Mutations in an antibody Fv designed against a Raineyella proteic killer suppression protein

Target, the Raineyella protein or possibly one domain of it: MRAVDKRLERLANDDAARTKQLGAQAARRLLLRINELKSCSSEAELRAGPGNWHPVLHDWPGCLAGRVSGDFRIIVELMNDGEPYWLIKEIGHAYEH

Starting Fv: VH: EVQLVESGGGLVQPGKSLKLSCEASGFTFSDYDMHWVRQAPGRGLESVAYIDESGSETKYADAVKGRFTVSRDNAKNLLFLQMNILKSEDTAMYYCARLEDADSYWGQGTMVTVSS VL: DIQMTQSPSSLPASLGDRVTINCQASQDIGKALNWYQQKPGKAPKLLIYYASLLVDGVPSRFSGSGSGRDSSFTISSLESEDIGSYYCQQSKTKPWTFGPGTKLEIK

Predicted complex (target, then binder):
């Protein structure tokens, strides 16, 4: 699992940063999404599970979105460039309908 | 405060149809997946249907596949359950619910009785 | 659909007892499992989600554990307000199916 920038990497890996930037509820929910990414190796597996992961066809083609709050999502893509890994592309209000 | 209010239950004969409604308030309805869950008198909870936030993806319990249809009107904050070819085993209290992580919001339920 | 079972179906217990309810899934669900309490005439109340996470405001005497196909729910010291029915629910695959329930009673 990797992130496209340092802000996203900090949100994925630092408990205090998550809580400060997102609040307690969204930070907890983001941690659940992160744990699901660590335990799932395919899009099919991720979409079937508890994170309510959905394709994001318009704003993020080829990506899945998981809920972090009412307005906020985590956007990920399954990369397979040698080995499969999840790439975090956004955490925020970043998406379509 | 999140509120869910079911309506449309009642007494109906086997083989007939009934449409349930659930009115949502206190949250942005179009942002949330929704569930229908039922409970027969004196029995346990049973999932009935799931619908995603846009209405484009639905899932059904095996017992109701092909007979029930879940839908939503996001402009009106309404969730629906169309129940066709009703059977006596469909007799239950029907709840609409918003279920996600630590969040669990349920309506009061609407009673459906299928009897001749 | 994923089949869920619970044991025991009925559990008479005394105040102060440690109570354990078990839940089994028909396939591997990881930690995608919730626990609900239901009082007569009321909608279910979520106590535990993701197998072991306590909902804010739920007393610490409630706990959950497990992964894969087997999960358990524990009340460390039973109180009179804990009487009711308890349901596990898998959240691995929609529709999210429930166990048949455990009725907890004071003996």
């Amino acid at each position: 699992m990797r992130a496209v920038d340092k802000r996203l990497e900090r949100l994925a890996n630092d408990d205090a940063a998550r809580t400060k930037q997102l609040g307690a509820q969204a930070a907890r929910r983001l941690l659940l999404r992160i744990n699901e990414l660590k335990s799932c190796s395919s899009e099919a597996e991720l979409r079937a599970g508890p994170g309510n992961w959905h394709p994001v066809l318009h704003d993020w083609p080829g990506c899945l979105a998981g809920r972090v709050s009412g307005d906020f999502r985590i956007i990920v893509e399954l990369m397979n460039d040698g080995e499969p890994y999840w790439l975090i592309k956004e955490i925020g209000h970043a998406y379509e309908h | 405060e999140v509120q869910l209010v079911e309506s449309g239950g009642g007494l109906v004969q086997p083989g007939k149809s009934l449409k349930l409604s659930c009115e949502a308030s206190g949250f942005t309805f179009s942002d949330y997946d929704m569930h229908w869950v039922r409970q027969a008198p004196g029995r346990g909870l049973e999932s009935v249907a799931y619908i995603d936030e846009s209405g484009s993806e639905t899932k059904y319990a095996d017992a109701v596949k092909g007979r029930f249809t879940v839908s939503r009107d996001n402009a009106k904050n309404l969730l629906f359950l169309q129940m066709n070819i009703l059977k006596s085993e469909d007799t239950a209290m029907y709840y609409c619910a918003r279920l996600e992580d630590a969040d669990s919001y349920w309506g009061q339920g609407t009673m459906v009785t299928v009897s001749s | 659909d994923i089949q869920m079972t619970q044991s025991p179906s009925s559990l008479p217990a005394s105040l102060g007892d440690r109570v354990t309810i078990n839940c089994q899934a028909s396939q591997d669900i990881g930690k995608a499992l919730n626990w609900y309490q239901q009082k007569p005439g009321k909608a279910p109340k979520l106590l535990i989600y993701y197998a072991s996470l306590l909902v804010d405001g739920v007393p610490s005497r409630f706990s959950g554990s497990g992964s894969g196909r087997d999960s358990s729910f524990t009340i460390s010291s039973l109180e009179s307000e804990d009487i009711g029915s308890y349901y596990c629910q898998q959240s691995k695959t929609k529709p999210w199916t429930f166990g048949p329930g455990t009725k907890l009673e004071i003996k």

Numbering is sequential along each chain. Binder residues are marked VH or VL, and unmarked residues belong to the target. All structures and outcomes here are computed, and none has been checked by experiment.

The site spans helical residues, including Q25, R28, R29, L32, R33 and E45, the strand residue R67, and a loop running through G49, P50, N52 and H54. In the starting design, VH E100, VH D101 and VH D103 of CDR-H3 pair with arginines, while VL Y49 and VL Y50 lie against L32. Each candidate is made from the reference, the best design up to that point, and compared with it.

The VL Y50Q/D56T candidate's predicted affinity sinks far below the reference. In CDR-L2, VL Y50 rests on L32, while VL D56 hydrogen-bonds to Q25 and forms a salt bridge with R28. The mutations remove a ring and a charge together, and the candidate cannot be placed reliably on the target.

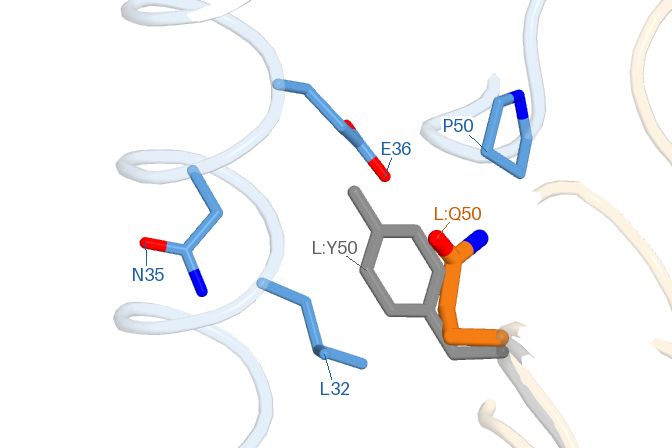
VL Y50Q overlaid on the reference pose near L32, N35 and E36, with the old side chain gray, the new one orange and target residues blue. Dashes in these pictures mark polar contacts in a single prediction; the text counts only contacts that most of the models share.

The model suggests that VH D101N/VL Y50F leaves affinity much lower than before. VH D101 bridges R29 and R33, and asparagine keeps its shape without its charge. Phenylalanine removes only the hydroxyl of VL Y50, so the lost charge is the likelier culprit, though the binding mode is too uncertain to tell.

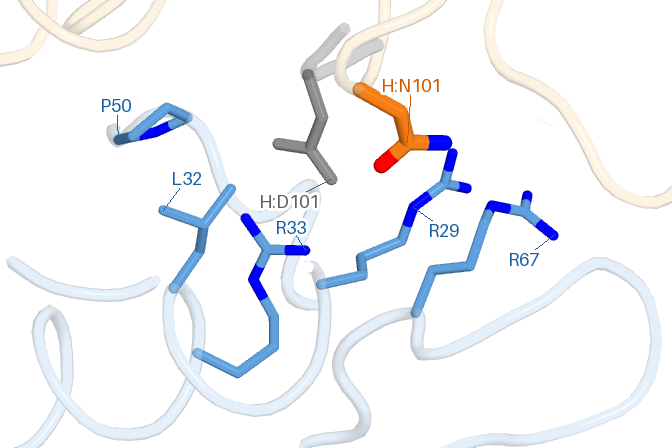
VH D101N overlaid on the reference pose near R29, L32 and R33.

In terms of predicted binding, VH D52E/VL K94L is a large step backward. VH D52 in CDR-H2 only grazes H54, and VL K94 in CDR-L3 only brushes R47, A48 and G49. No dependable complex emerges, and such faint contacts do not explain the loss.

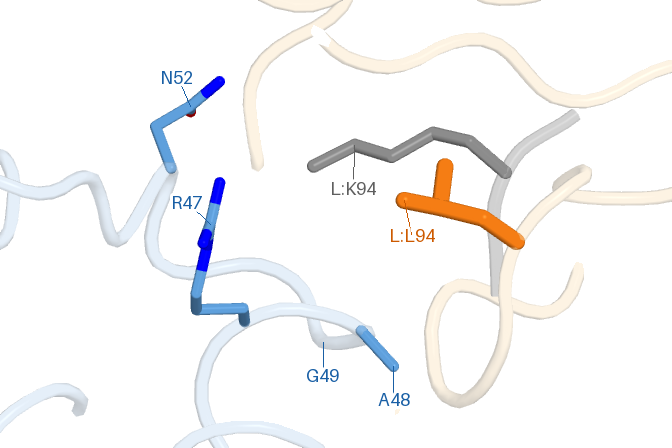
VL K94L beside R47, A48 and G49.

Relative to the reference, VH E53M/VL Y50D is predicted to make the interaction stronger. VH E53 in CDR-H2 scarcely reaches H54, whereas methionine lays its flexible, nonpolar side chain against it. VL D50 keeps the L32 contact, so a ring is not required there. Elsewhere, VH E57 gains a salt bridge with R47, and VH D101 stops packing against R29. Either mutation could account for the gain, and both enter the reference.

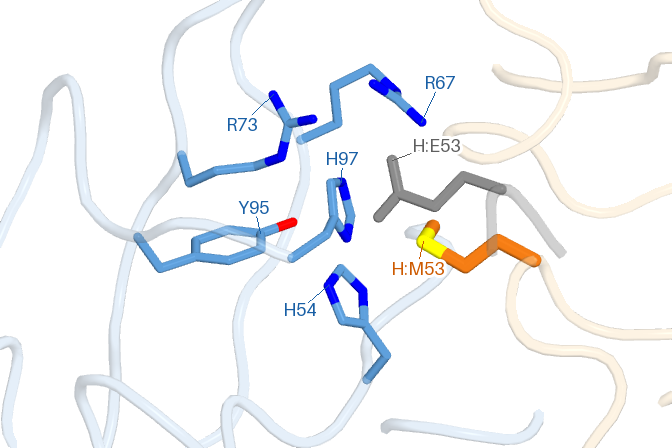
VH E53M with H54, R67 and R73.

The computed binding outcome for VH D101N/D103S is a heavy loss. Both aspartates pair with R29, and VH D101 also pairs with R33 and touches L32, although it sits near the like-charged E36. The candidate has no well-defined pose, plausibly because neutral side chains leave these arginines short of partners.

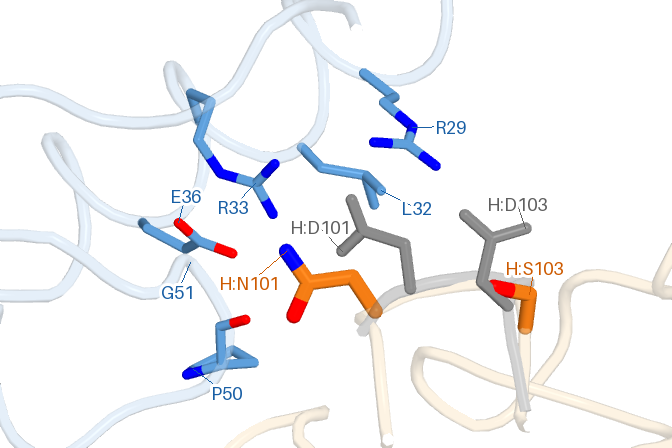
VH D101N/D103S overlaid on the reference pose near R29, R33 and E36.

VL D50S/W96N is expected to push binding sharply downward. VL D50 contacts L32, and the broad ring of VL W96 in CDR-L3 covers G49 and P50. A small polar asparagine probably cannot replace that surface, but the modelled placement is unreliable and the two effects cannot be separated.

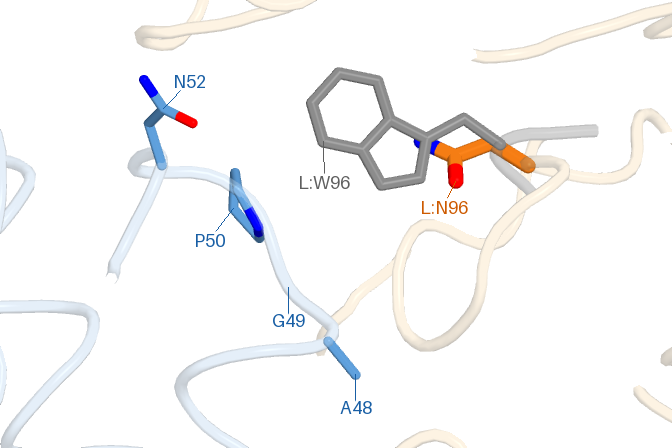
VL W96N beside G49 and P50.

The affinity of VH D101M/VL D56Y is predicted to fall well below the reference. The mutations remove the carboxylates that pair with R29 and R33 and with R28, respectively. No convincing complex forms, which suggests that uncharged bulk is a poor substitute against these arginines.

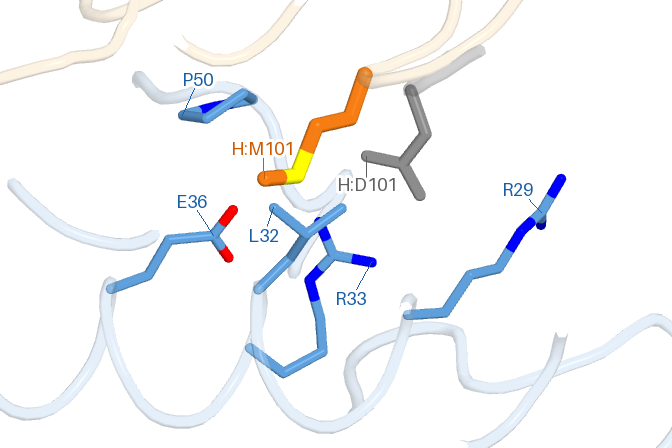
VH D101M overlaid on the reference pose near R29, L32 and R33.

The model suggests that VH Y32E/D101N leaves affinity lower than before. In CDR-H1, VH E32 replaces the tyrosine's packing against R67 with a salt bridge. VH N101 still reaches R29 and R33, but through hydrogen bonds instead of salt bridges. VL Y49 picks up contact with L32, while VH E100 loses its pairing with both R29 and R67. The weakened charge network around CDR-H3 may outweigh the new bridge.

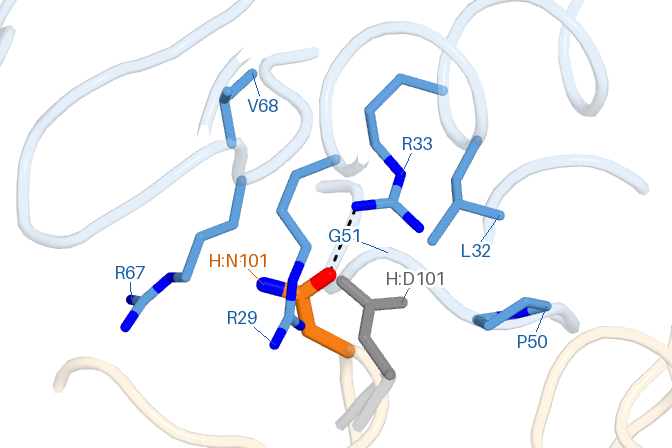
VH D101N with R29, R33 and R67.

In terms of modelled binding, VL T93F/W96F is a step backward. At VL position 93, phenylalanine merely skims E45 and A48, adding little to the threonine's slight contact with A48. VL F96 keeps G49 but loses P50, suggesting that the smaller ring covers too little of the loop. New contacts from VL Y49 to L32 and from VL K92 to S39 apparently do not compensate.

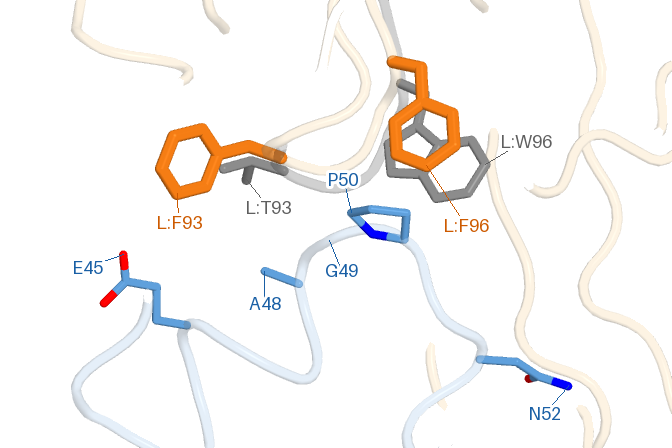
VL T93F/W96F beside A48, G49 and P50.

Relative to the reference, VH A102E/VL K94T is predicted to strengthen the interaction. VH A102 has no lasting contact, whereas glutamate hydrogen-bonds to Q25 and adds a salt bridge with R29. VL T94 gives up the lysine's hydrogen bonds to the backbone of R47 and G49, stays against A48 and bonds to it backbone to backbone. VH D52 also gains a salt bridge with R47, and VL Y49 meets L32. Adding an acid and removing a base may both suit this arginine-rich site, and the pair is carried forward.

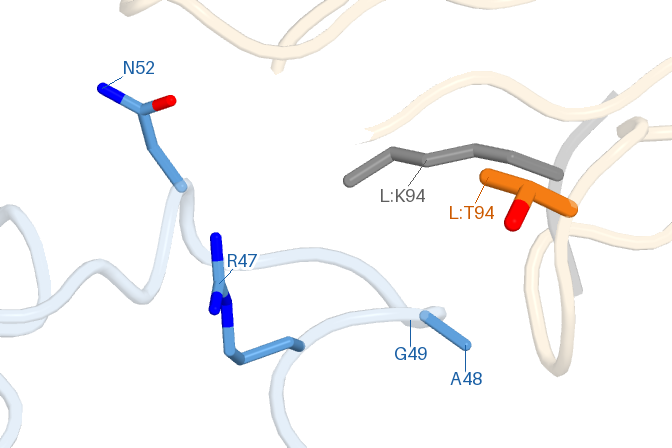
VL K94T beside R47, A48 and G49.

The computed binding outcome for VH Y32D/VL K92R is a gain. VH D32 trades packing against R67 for a salt bridge, this time with the CDR-H3 acids intact. In CDR-L3, VL R92 preserves the lysine's salt bridge with E45 and adds a hydrogen bond to the backbone of S39, probably helped by its broader guanidinium group. Both join the reference, their separate contributions unknown.

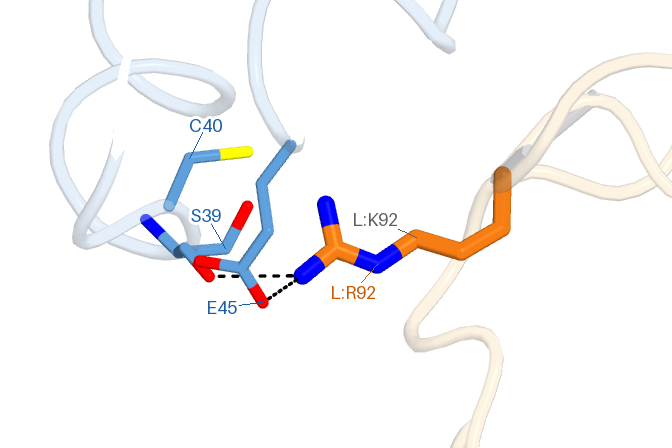
VL K92R with S39, C40 and E45.

VH D101E/E102T is expected to drive binding steeply downward. The first mutation lengthens the acid that pairs with R29 and R33, and the second removes the acid serving Q25 and R29. The pose becomes uncertain, so keeping a negative charge at VH position 101 is not enough in this combination.

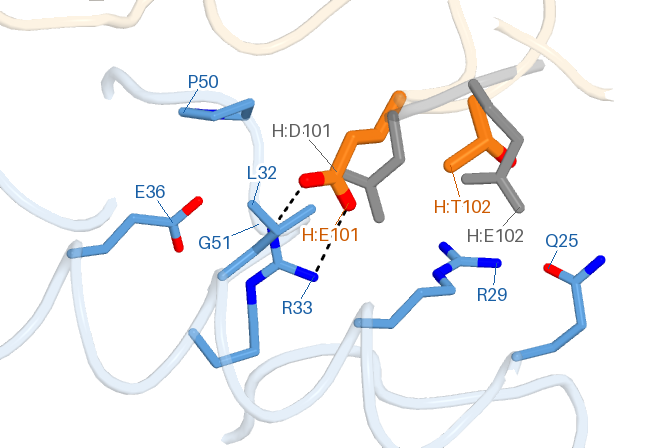
VH D101E/E102T near Q25, R29 and R33.

The predicted affinity of VH M53Q/S56W drops far below the reference. Glutamine puts a polar amide where VH M53 lies against H54, and tryptophan adds bulk at a CDR-H2 position with no persistent contact. Poorer packing or crowding could be responsible, but there is no trustworthy pose to distinguish them.

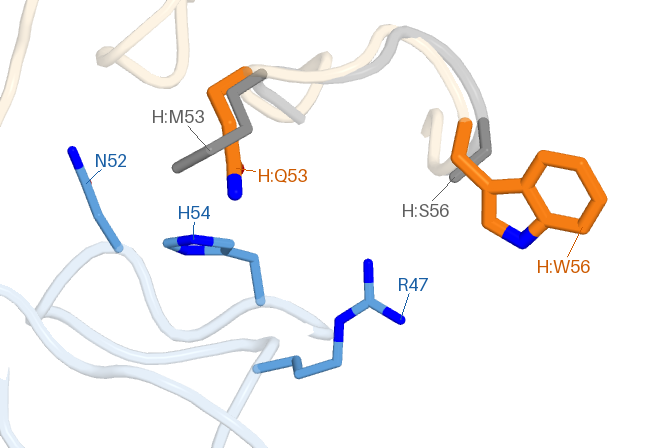
VH M53Q/S56W overlaid on the reference pose near R47, N52 and H54.

The model suggests that VH D31I/D101E leaves affinity far lower than before. VH I31 in CDR-H1 retains the backbone hydrogen bond to N52 but loses the one to R67. VH E101 keeps R33, loses R29 and L32, and remains near E36, so its extra methylene may spoil the fit. VH R98 now lies unfavorably close to R67, although VH E102 gains a salt bridge with R28.

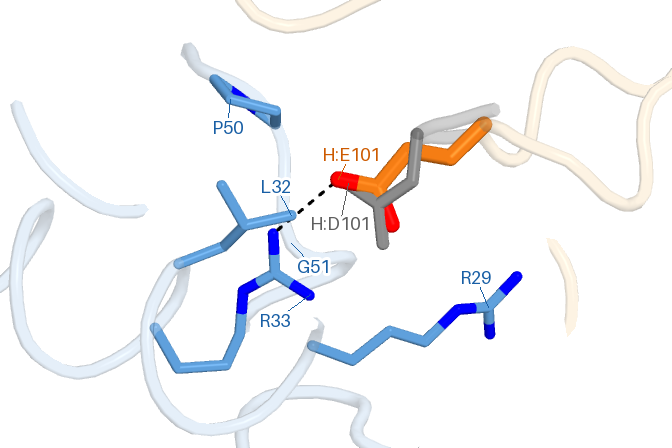
VH D101E with R29, L32 and R33.

In terms of predicted binding, VL Y49K/T93I is a major setback. The framework residue VL Y49 lies against L32, while VL T93 hardly meets A48. No reliable pose is found. Lysine replaces an aromatic surface with a positive charge facing an arginine-rich helix, which may be the greater liability.

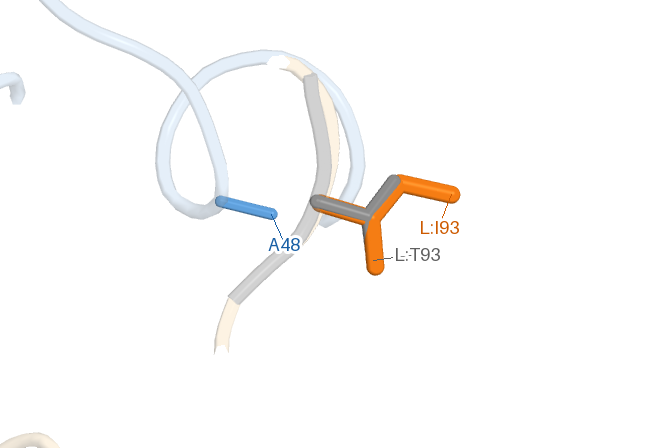
VL T93I overlaid on the reference pose near A48.

Relative to the reference, VH E102Q/VL Y49R is predicted to make the interaction much weaker. Glutamine cannot keep the salt bridge from VH E102 to R29, and arginine replaces the ring against L32. The complex is poorly defined, consistent with both mutations making the binder more positive opposite a basic surface.

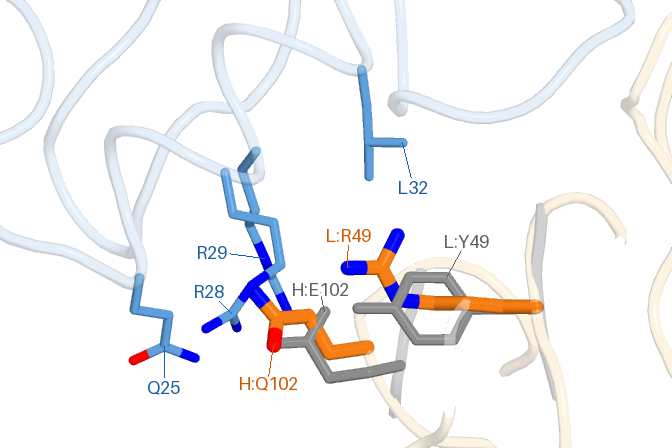
VH E102Q/VL Y49R overlaid on the reference pose near Q25, R28, R29 and L32.

The best design overall carries VH Y32D/E53M/A102E and VL Y50D/K92R/K94T. It is predicted to bind far better than the starting Fv, and its interface is modelled with confidence.

Final Fv: VH: EVQLVESGGGLVQPGKSLKLSCEASGFTFSDDDMHWVRQAPGRGLESVAYIDMSGSETKYADAVKGRFTVSRDNAKNLLFLQMNILKSEDTAMYYCARLEDEDSYWGQGTMVTVSS VL: DIQMTQSPSSLPASLGDRVTINCQASQDIGKALNWYQQKPGKAPKLLIYDASLLVDGVPSRFSGSGSGRDSSFTISSLESEDIGSYYCQQSRTTPWTFGPGTKLEIK

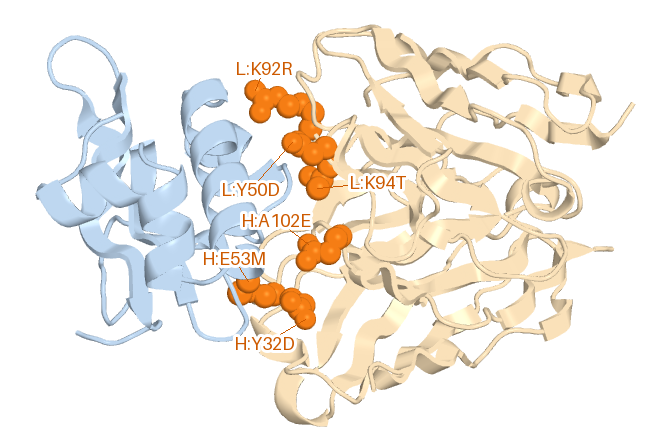
The final complex, with the target pale blue, the binder pale orange and side chains that differ from the start as orange spheres.

For this target, the predictions favor an acidic VH surface opposite the arginines. VH positions 100 to 103 surround R29, with VH D101 also holding R33 and VH E102 reaching Q25. VH D32 and VH E100 pair with R67, VH D52 pairs with R47, and the backbone of VH D31 bonds to N52 and R67. Around these, the predictions favor methionine at VH 53 against H54, tyrosine at VL 49 and aspartate at VL 50 against L32, threonine at VL 94 beside A48, and tryptophan at VL 96 over G49 and P50. A positive charge is suited to VL 92, where arginine meets E45 and S39.

The predictions disfavor neutralizing the CDR-H3 acids, replacing VH D101 even with glutamate, shrinking VL W96, and placing a basic residue at VL 49. Because every candidate carries paired mutations, these preferences for individual positions remain inferences.